# Side-chain swaps in a minibinder against a bacterial deaminase domain protein

The target was a bacterial CMP/dCMP-type deaminase domain-containing protein.

Target sequence: MYLTDSFFMQAAYKQAICAYNQNEVPVGAVIIAPDGAIVAQAYNMVEQTNNPFAHAEMLAIEAAASSIGDWRLQGYSIYVTLEPCALCMQAIIRSRISTLVFATRSLQEGFSLDRYTTFQLYQIPITIREGCGQRQAAELLRKFFRKKRRDGGKQEDIR

Starting binder sequence: MSKLEKQIKIIAKFFIDASGSPRQALIMFLRFQGFEIDDDISDEEIIELLKELLEKNPGEFEFLEKYE

Here is the predicted structure of the unmutated complex.
């Protein structure tokens, strides 16, 4: 386990809590410069913005590119609490990010579910690590979806 | 202030907003590092675990200076 991965994944988790507190699917992301500086932090804002592309990864990439004045993030790392979907994975590749670290797999939309996407990713020199913060990230997601189901059922019980 | 004390303060300050307190920030940091600890852990054991982690891996945490 890379000890710095744990610190930066915890920073992404901090962003995921921000999403949770705003009733968004709790996904957070941070982008790290080669010297170890956090250059962008973002969380999921799909519901707030009515934008299906307002994922933590997309917002973080946009913020990092804007902050440094360059769309090329070669040498940069992205930490995200949930496995990126195929769209966000392509954005990571196009931005030339060198390293992806994610905490927990996405059983519904993860890029690894599509065998063609996985084949294309391994033709690009990107380092992928997973599992750091997996328990914490997964628990936050389960808590969010339990709360969503409970609130719907409790509304039906009120008469 | 020792290097260890500075590192501990940086970690607590960085994560306090998400954790609600410096103590909880450090507990969550240790959990992300793989420690299985309960919320009722003593303050002395928290510091002891942090000391072991940080002193055992001095090069791994040099980047913390960027967040003072």
């Amino acid at each position: 386990m890379y000890l710095t991965d744990s610190f930066f994944m915890q920073a992404a988790y901090k962003q995921a809590i921000c999403a949770y507190n705003q009733n968004e699917v709790p996904v957070g992301a941070v982008i790290i410069a080669p010297d170890g500086a956090i250059v962008a932090q973002a969380y999921n804002m799909v519901e707030q913005t009515n934008n299906p592309f307002a994922h933590a990864e997309m917002l973080a990439i946009e913020a990092a590119a804007s902050s440094i004045g360059d769309w090329r993030l070669q040498g940069y790392s992205i930490y995200v609490t949930l496995e990126p979907c195929a769209l966000c994975m392509q954005a990571i590749i196009r931005s030339r990010i060198s390293t992806l670290v994610f905490a927990t797999r996405s059983l519904q939309e993860g890029f690894s579910l599509d065998r063609y996407t996985t084949f294309q990713l391994y033709q690009i020199p990107i380092t992928i690590r997973e599992g750091c913060g997996q328990r914490q990230a997964a628990e936050l997601l389960r808590k969010f979806f339990r709360k969503k189901r409970r609130d719907g059922g409790k509304q039906e019980d009120i008469r | 202030m020792s290097k260890l004390e500075k590192q501990i303060k940086i970690i607590a300050k960085f994560f306090i907003d998400a954790s609600g307190s410096p103590r909880q920030a450090l507990i969550m940091f240790l959990r992300f590092q793989g420690f299985e600890i309960d919320d009722d852990i003593s303050d002395e054991e928290i510091i002891e675990l942090l000391k072991e982690l940080l002193e055992k891996n001095p090069g791994e945490f040099e980047f913390l200076e960027k967040y003072e």

All structures and binding effects described here were computed, and none were measured.

## Trial 1: F32M and Q33E

Introducing F32M and Q33E into the starting binder, the first parent, greatly decreased its predicted affinity. Binder Phe32 had contacted target Met9, Gln10, Tyr13, Gly133 and Gln136, while binder Gln33 had hydrogen-bonded to the target's Leu3 backbone. The variant could not be placed reliably, and the two swaps' effects could not be separated.

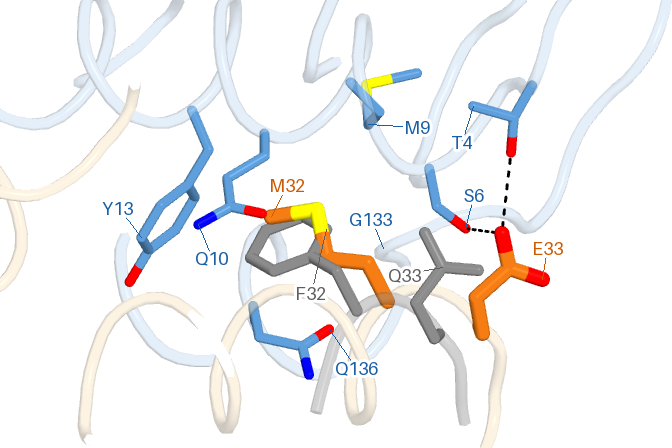
F32M and Q33E are shown near target Ser6, Met9, Tyr13 and Gln136, with old side chains gray, new ones orange and target residues blue. Throughout, dashed lines are the polar contacts of just the one model drawn; the description keeps to bonds found in a majority of the models.

## Trial 2: F15Y

Predicted binding with F15Y worsened sharply. Phe15, in the binder's first helix, had rested against target Phe7, Gln10 and Ala11. No dependable pose emerged with tyrosine, whose added hydroxyl may have been hard to accommodate on this largely nonpolar patch.

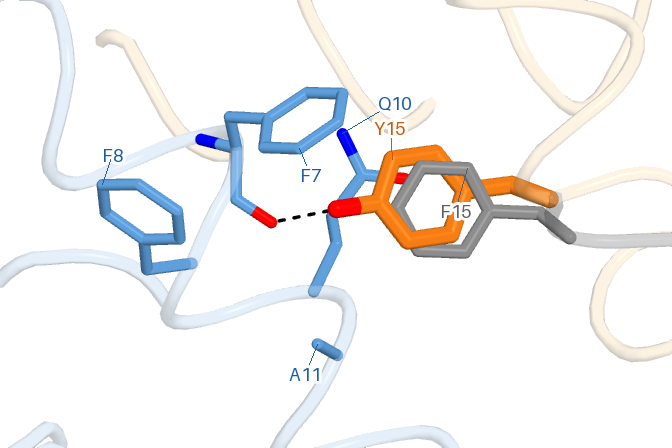
F15Y is shown with target Phe7, Phe8, Gln10 and Ala11.

## Trial 3: F29L

Following F29L, the binder was expected to bind less tightly. Phe29, in its second helix, had lain against target Phe7. Leucine kept that contact and added target Ser6, but the binder lost hydrogen bonds to target Leu3 and Gln136. An aromatic ring probably suited Phe7 better than an aliphatic chain did.

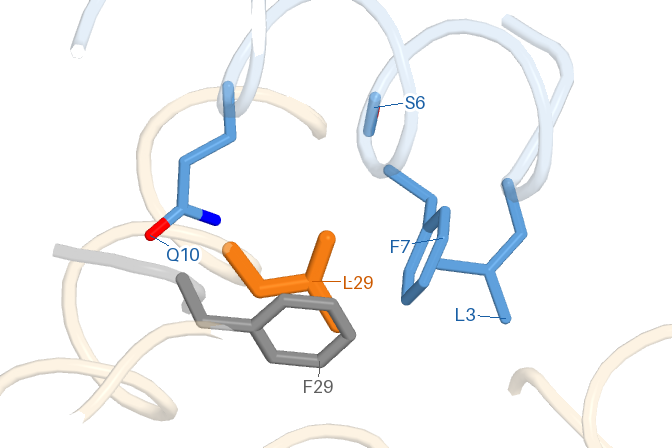
F29L is shown with target Leu3, Ser6, Phe7 and Gln10.

## Trial 4: Q33K and L53I

Modelled binding after Q33K and L53I deteriorated severely. Binder Gln33 had hydrogen-bonded to the target's Leu3 backbone, whereas Leu53, in the binder's third helix, had no persistent target contact. No credible complex was obtained, and either an interface mismatch or altered packing within the binder could have been responsible.

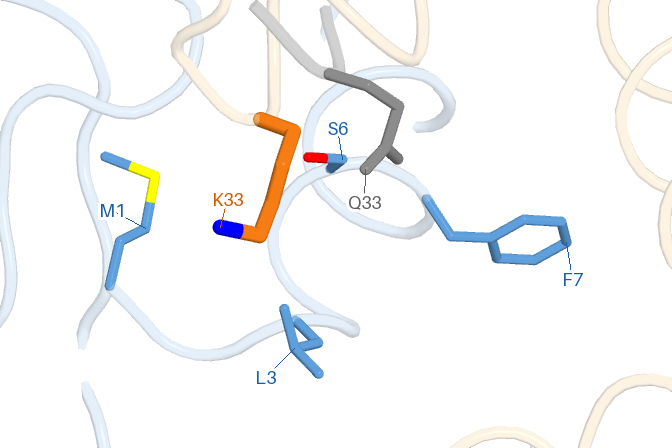
Q33K is shown with target Met1, Leu3, Ser6 and Phe7.

## Trial 5: F15W

F15W brought a decline from the parent in computed affinity. Binder Phe15 had fitted against target Phe7, Gln10 and Ala11, but the tryptophan variant's placement was uncertain. The penalty was milder than with tyrosine, suggesting that size was not the only constraint.

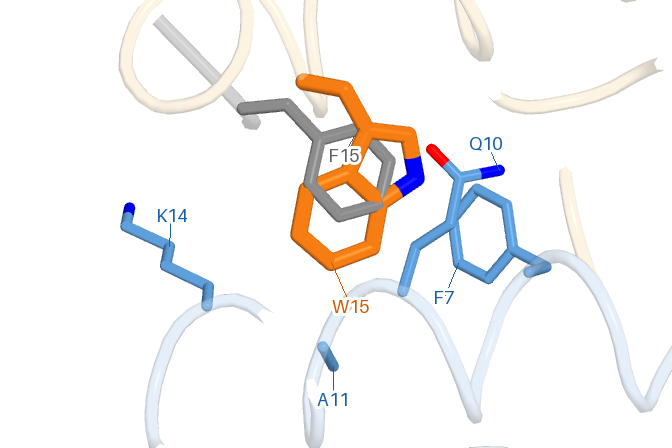
F15W is shown with target Phe7, Gln10, Ala11 and Lys14.

## Trial 6: F32I

Introducing F32I greatly decreased predicted affinity. In the binder's second helix, Phe32 had bridged two target segments, one bearing Met9, Gln10 and Tyr13 and the other Gly133 and Gln136. Isoleucine gave no reliable pose, perhaps because a short, branched chain could not cover the same surface.

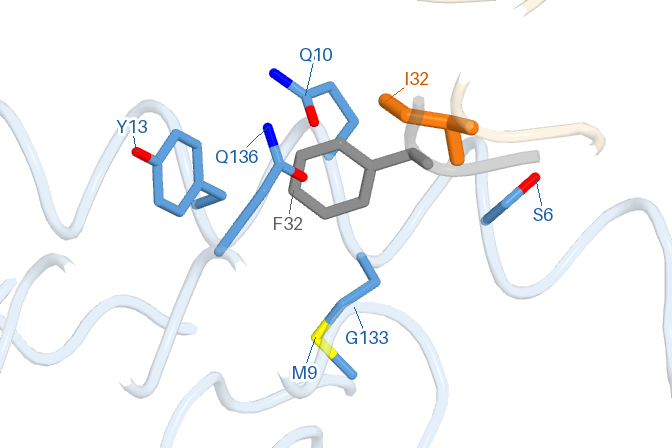
F32I is shown with target Met9, Gln10, Tyr13, Gly133 and Gln136.

## Trial 7: A18N and Q33R

Predicted binding with A18N and Q33R worsened greatly. Binder Ala18 had touched target Lys14, and binder Gln33 had hydrogen-bonded to target Leu3. Both replacements were larger, but without a trustworthy model of the complex, the loss could not be traced to either.

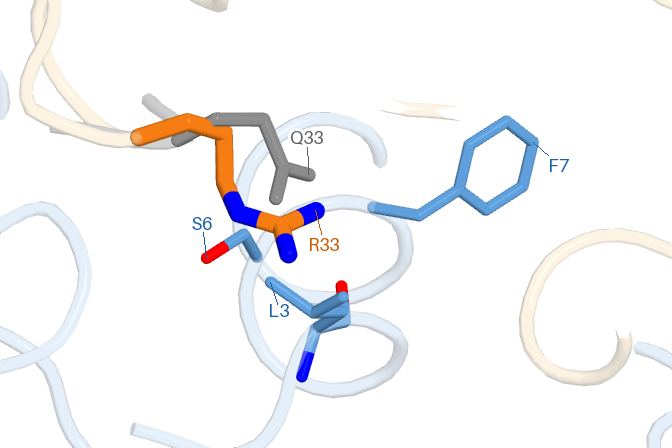
Q33R is shown near target Leu3, Ser6 and Phe7, with the variant laid onto the parent's pose.

## Trial 8: F15S and L53Y

Following F15S and L53Y, the binder was expected to bind far less tightly, and its placement was unresolved. Serine removed the ring that had met target Phe7, Gln10 and Ala11, a plausible cost. Binder Leu53 had no lasting target contact, although its replacement may also have contributed.

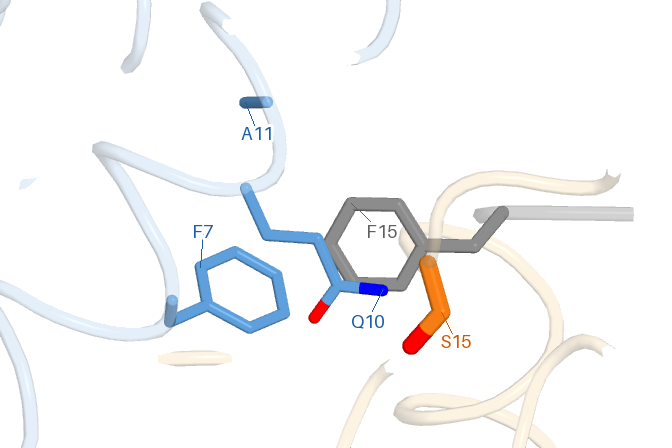
F15S is shown near target Phe7, Gln10 and Ala11, with the variant laid onto the parent's pose.

## Trial 9: L4S

Modelled binding after L4S improved, and this variant became the parent. Neither leucine nor serine at this site in the binder's first helix engaged the target consistently. Elsewhere, a backbone hydrogen bond between binder Arg31 and target Gln136 disappeared. The contacts did not explain the gain.

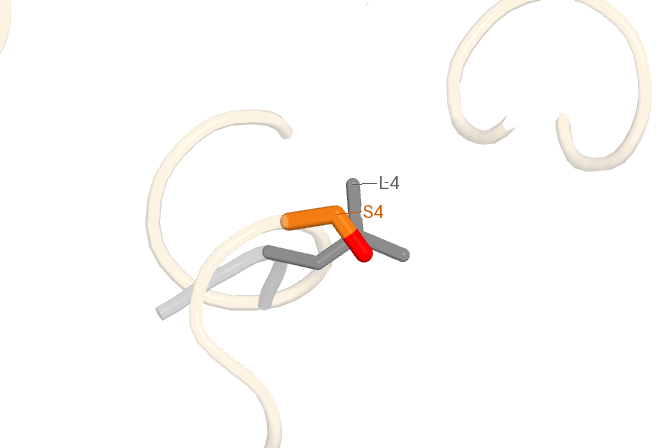
L4S is shown, with no target residue close enough to draw.

## Trial 10: F29I

F29I brought a steep decline from the parent in computed affinity. Binder Phe29 had contacted only target Phe7, whereas isoleucine also reached Ser6 and Gln10. However, binder Phe14 and Ala18 lost their interactions with target Lys14. As with leucine, removing the ring appeared to shift the binder's seating, and the added contacts did not compensate.

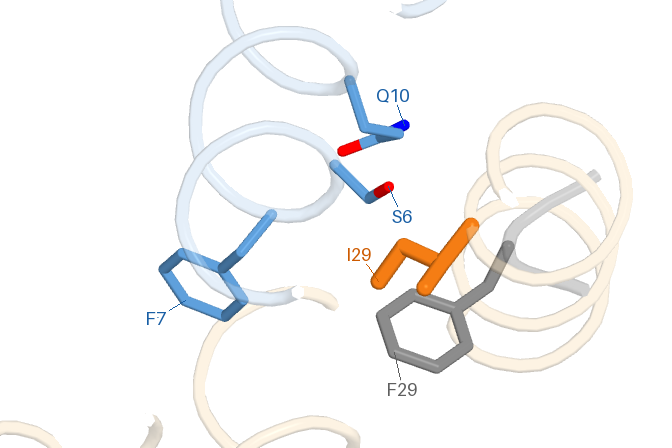
F29I is shown with target Ser6, Phe7 and Gln10.

## Trial 11: F14Y

Introducing F14Y increased predicted affinity, and the swap was carried forward with L4S. In the binder's first helix, Tyr14 kept the contact with target Phe7 and the backbone hydrogen bond to target Lys14, but no longer touched Ala11 or Ile38. Binder Phe32 gained packing against target Ser6. No target partner appeared for the new hydroxyl, so the reason for the gain remained unclear.

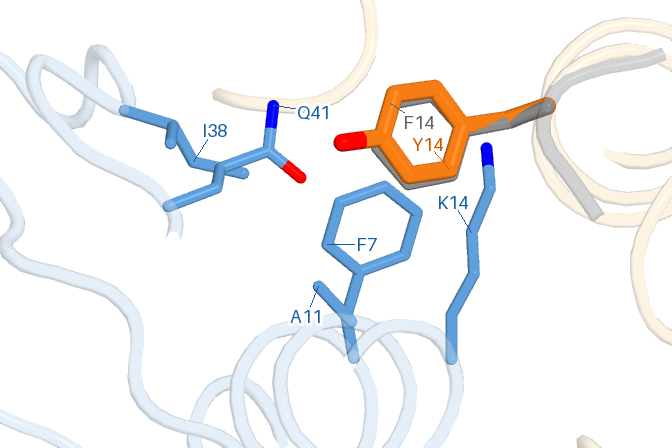
F14Y is shown with target Phe7, Ala11, Lys14, Ile38 and Gln41.

## Trial 12: A18V and L54F

Predicted binding with A18V and L54F held about level, and the parent was retained. Binder Val18 touched target Lys14 as alanine had, while position 54 stayed out of the interface. A new salt bridge between binder Asp17 and target Lys14 brought no evident net benefit.

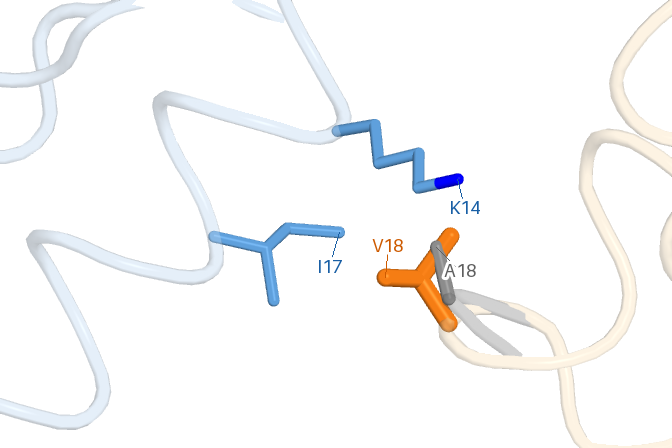
A18V is shown with target Lys14 and Ile17.

## Trial 13: L54F

Following L54F alone, the binder was expected to bind about as tightly as the parent, and the swap was not kept. Neither side chain at this third-helix position made sustained target contact. The result implied that A18V had also been roughly neutral.

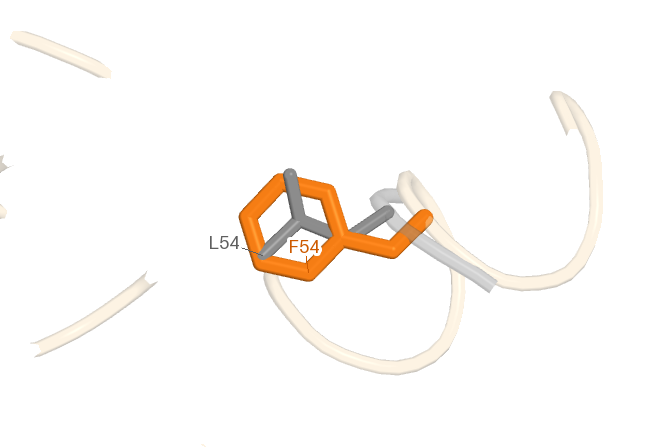
L54F is shown, with no target residue near enough to include.

## Trial 14: K66N

Modelled binding after K66N deteriorated. Lys66, in the binder's fourth helix, had lain along the target loop of Asp35, Gly36 and Ala37. Asparagine made only a hydrogen bond to the Asp35 backbone, and binder Phe32 lost its packing against target Ser6. Lysine's length and positive charge probably suited this aspartate-bearing loop better.

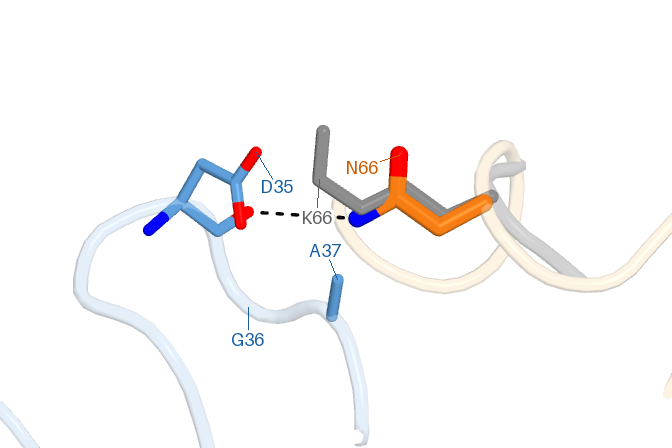
K66N is shown with target Asp35, Gly36 and Ala37.

## Trial 15: Q33E and E60H

Q33E and E60H together brought an improvement over the parent in computed affinity, and both were kept. Binder position 33 exchanged its hydrogen bond to the target's Leu3 backbone for one to target Ser6, whose hydroxyl can donate to a carboxylate. Binder His60 touched target Leu3 as glutamate had, while binder Phe61 lost that contact. Neither swap could be credited alone, but the tolerance of Glu33 here pointed to F32M as the likelier liability in the first trial.

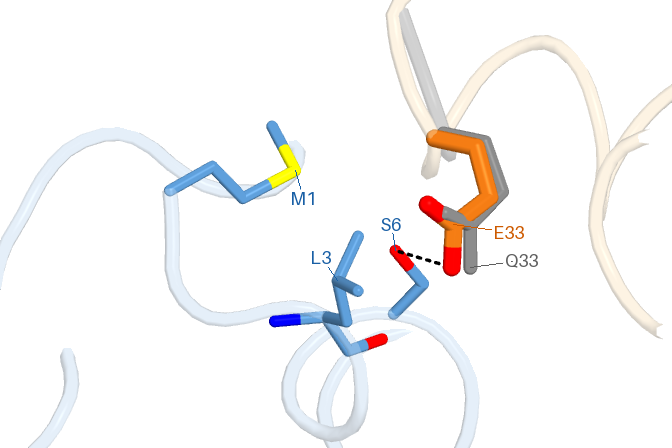
Q33E is shown with target Met1, Leu3 and Ser6.

## Trial 16: A18W

Introducing A18W greatly decreased predicted affinity. Binder Ala18 had touched only target Lys14. Tryptophan also reached Gln10 and Tyr13, but the backbone hydrogen bond between binder Tyr14 and target Lys14 was lost. The bulky indole may have displaced the binder's first helix where the smaller valine had fitted.

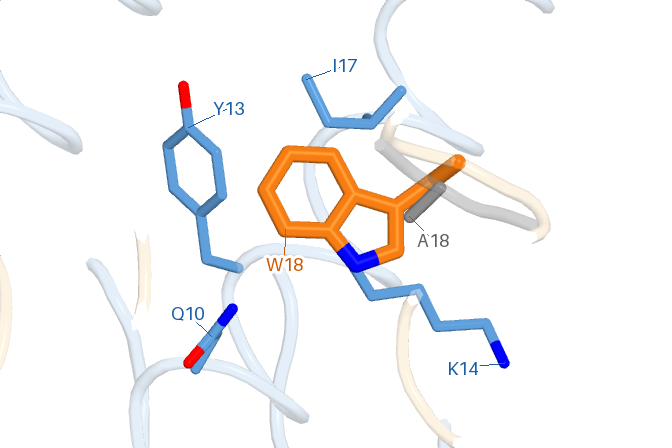
A18W is shown with target Gln10, Tyr13, Lys14 and Ile17.

## Trial 17: F32S

Predicted binding with F32S worsened drastically, and no convincing complex emerged. Binder Phe32 had nestled among target Ser6, Met9, Gln10, Tyr13, Gly133 and Gln136. Small, polar serine presumably left that site unfilled, consistent with the other losses that accompanied removal of this ring.

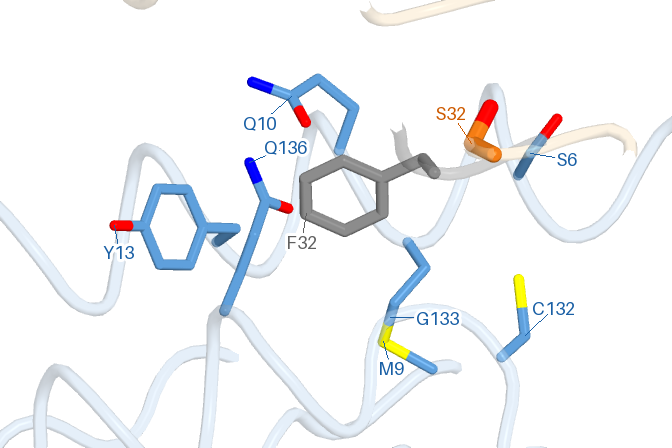
F32S is shown with target Ser6, Met9, Gln10, Tyr13, Gly133 and Gln136.

## The design with L4S, F14Y, Q33E and E60H

The best design carried these four swaps and was predicted, with a confidently modelled interface, to bind far better than the starting binder.

Final binder sequence: MSKSEKQIKIIAKYFIDASGSPRQALIMFLRFEGFEIDDDISDEEIIELLKELLEKNPGHFEFLEKYE

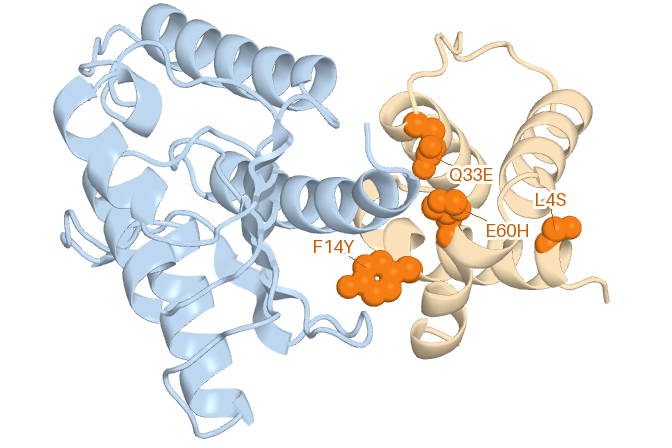
The final complex is shown with the target pale blue, the binder pale orange and the side chains changed from the start as orange spheres.

The predictions favored a hydrophobic cluster around target Phe7, formed by binder Tyr14, Phe15, Phe29, Phe63, Leu64 and Tyr67, together with binder Phe32 reaching between target Tyr13 and Gln136. Phenylalanine was preferred over every alternative tried at positions 15, 29 and 32, whereas tyrosine was preferred at 14. Positions 63, 64 and 67 were not varied.

Around this cluster, the predictions favored a small side chain, alanine or valine, at binder position 18. They also favored lysine at 66, which formed a salt bridge with target Asp35 in the final model. Binder Glu33, beside target Ser6, was favored jointly with His60, and binder Ser4 helped without a steady target contact.

Changes to avoid, according to the predictions, were replacing any of those three phenylalanines, placing tryptophan at 18 and shortening Lys66 to asparagine. Positive charge at 33 was also suspect, although it was tried only alongside other swaps. Added contacts were no guarantee of better predicted binding, particularly when existing ones were lost.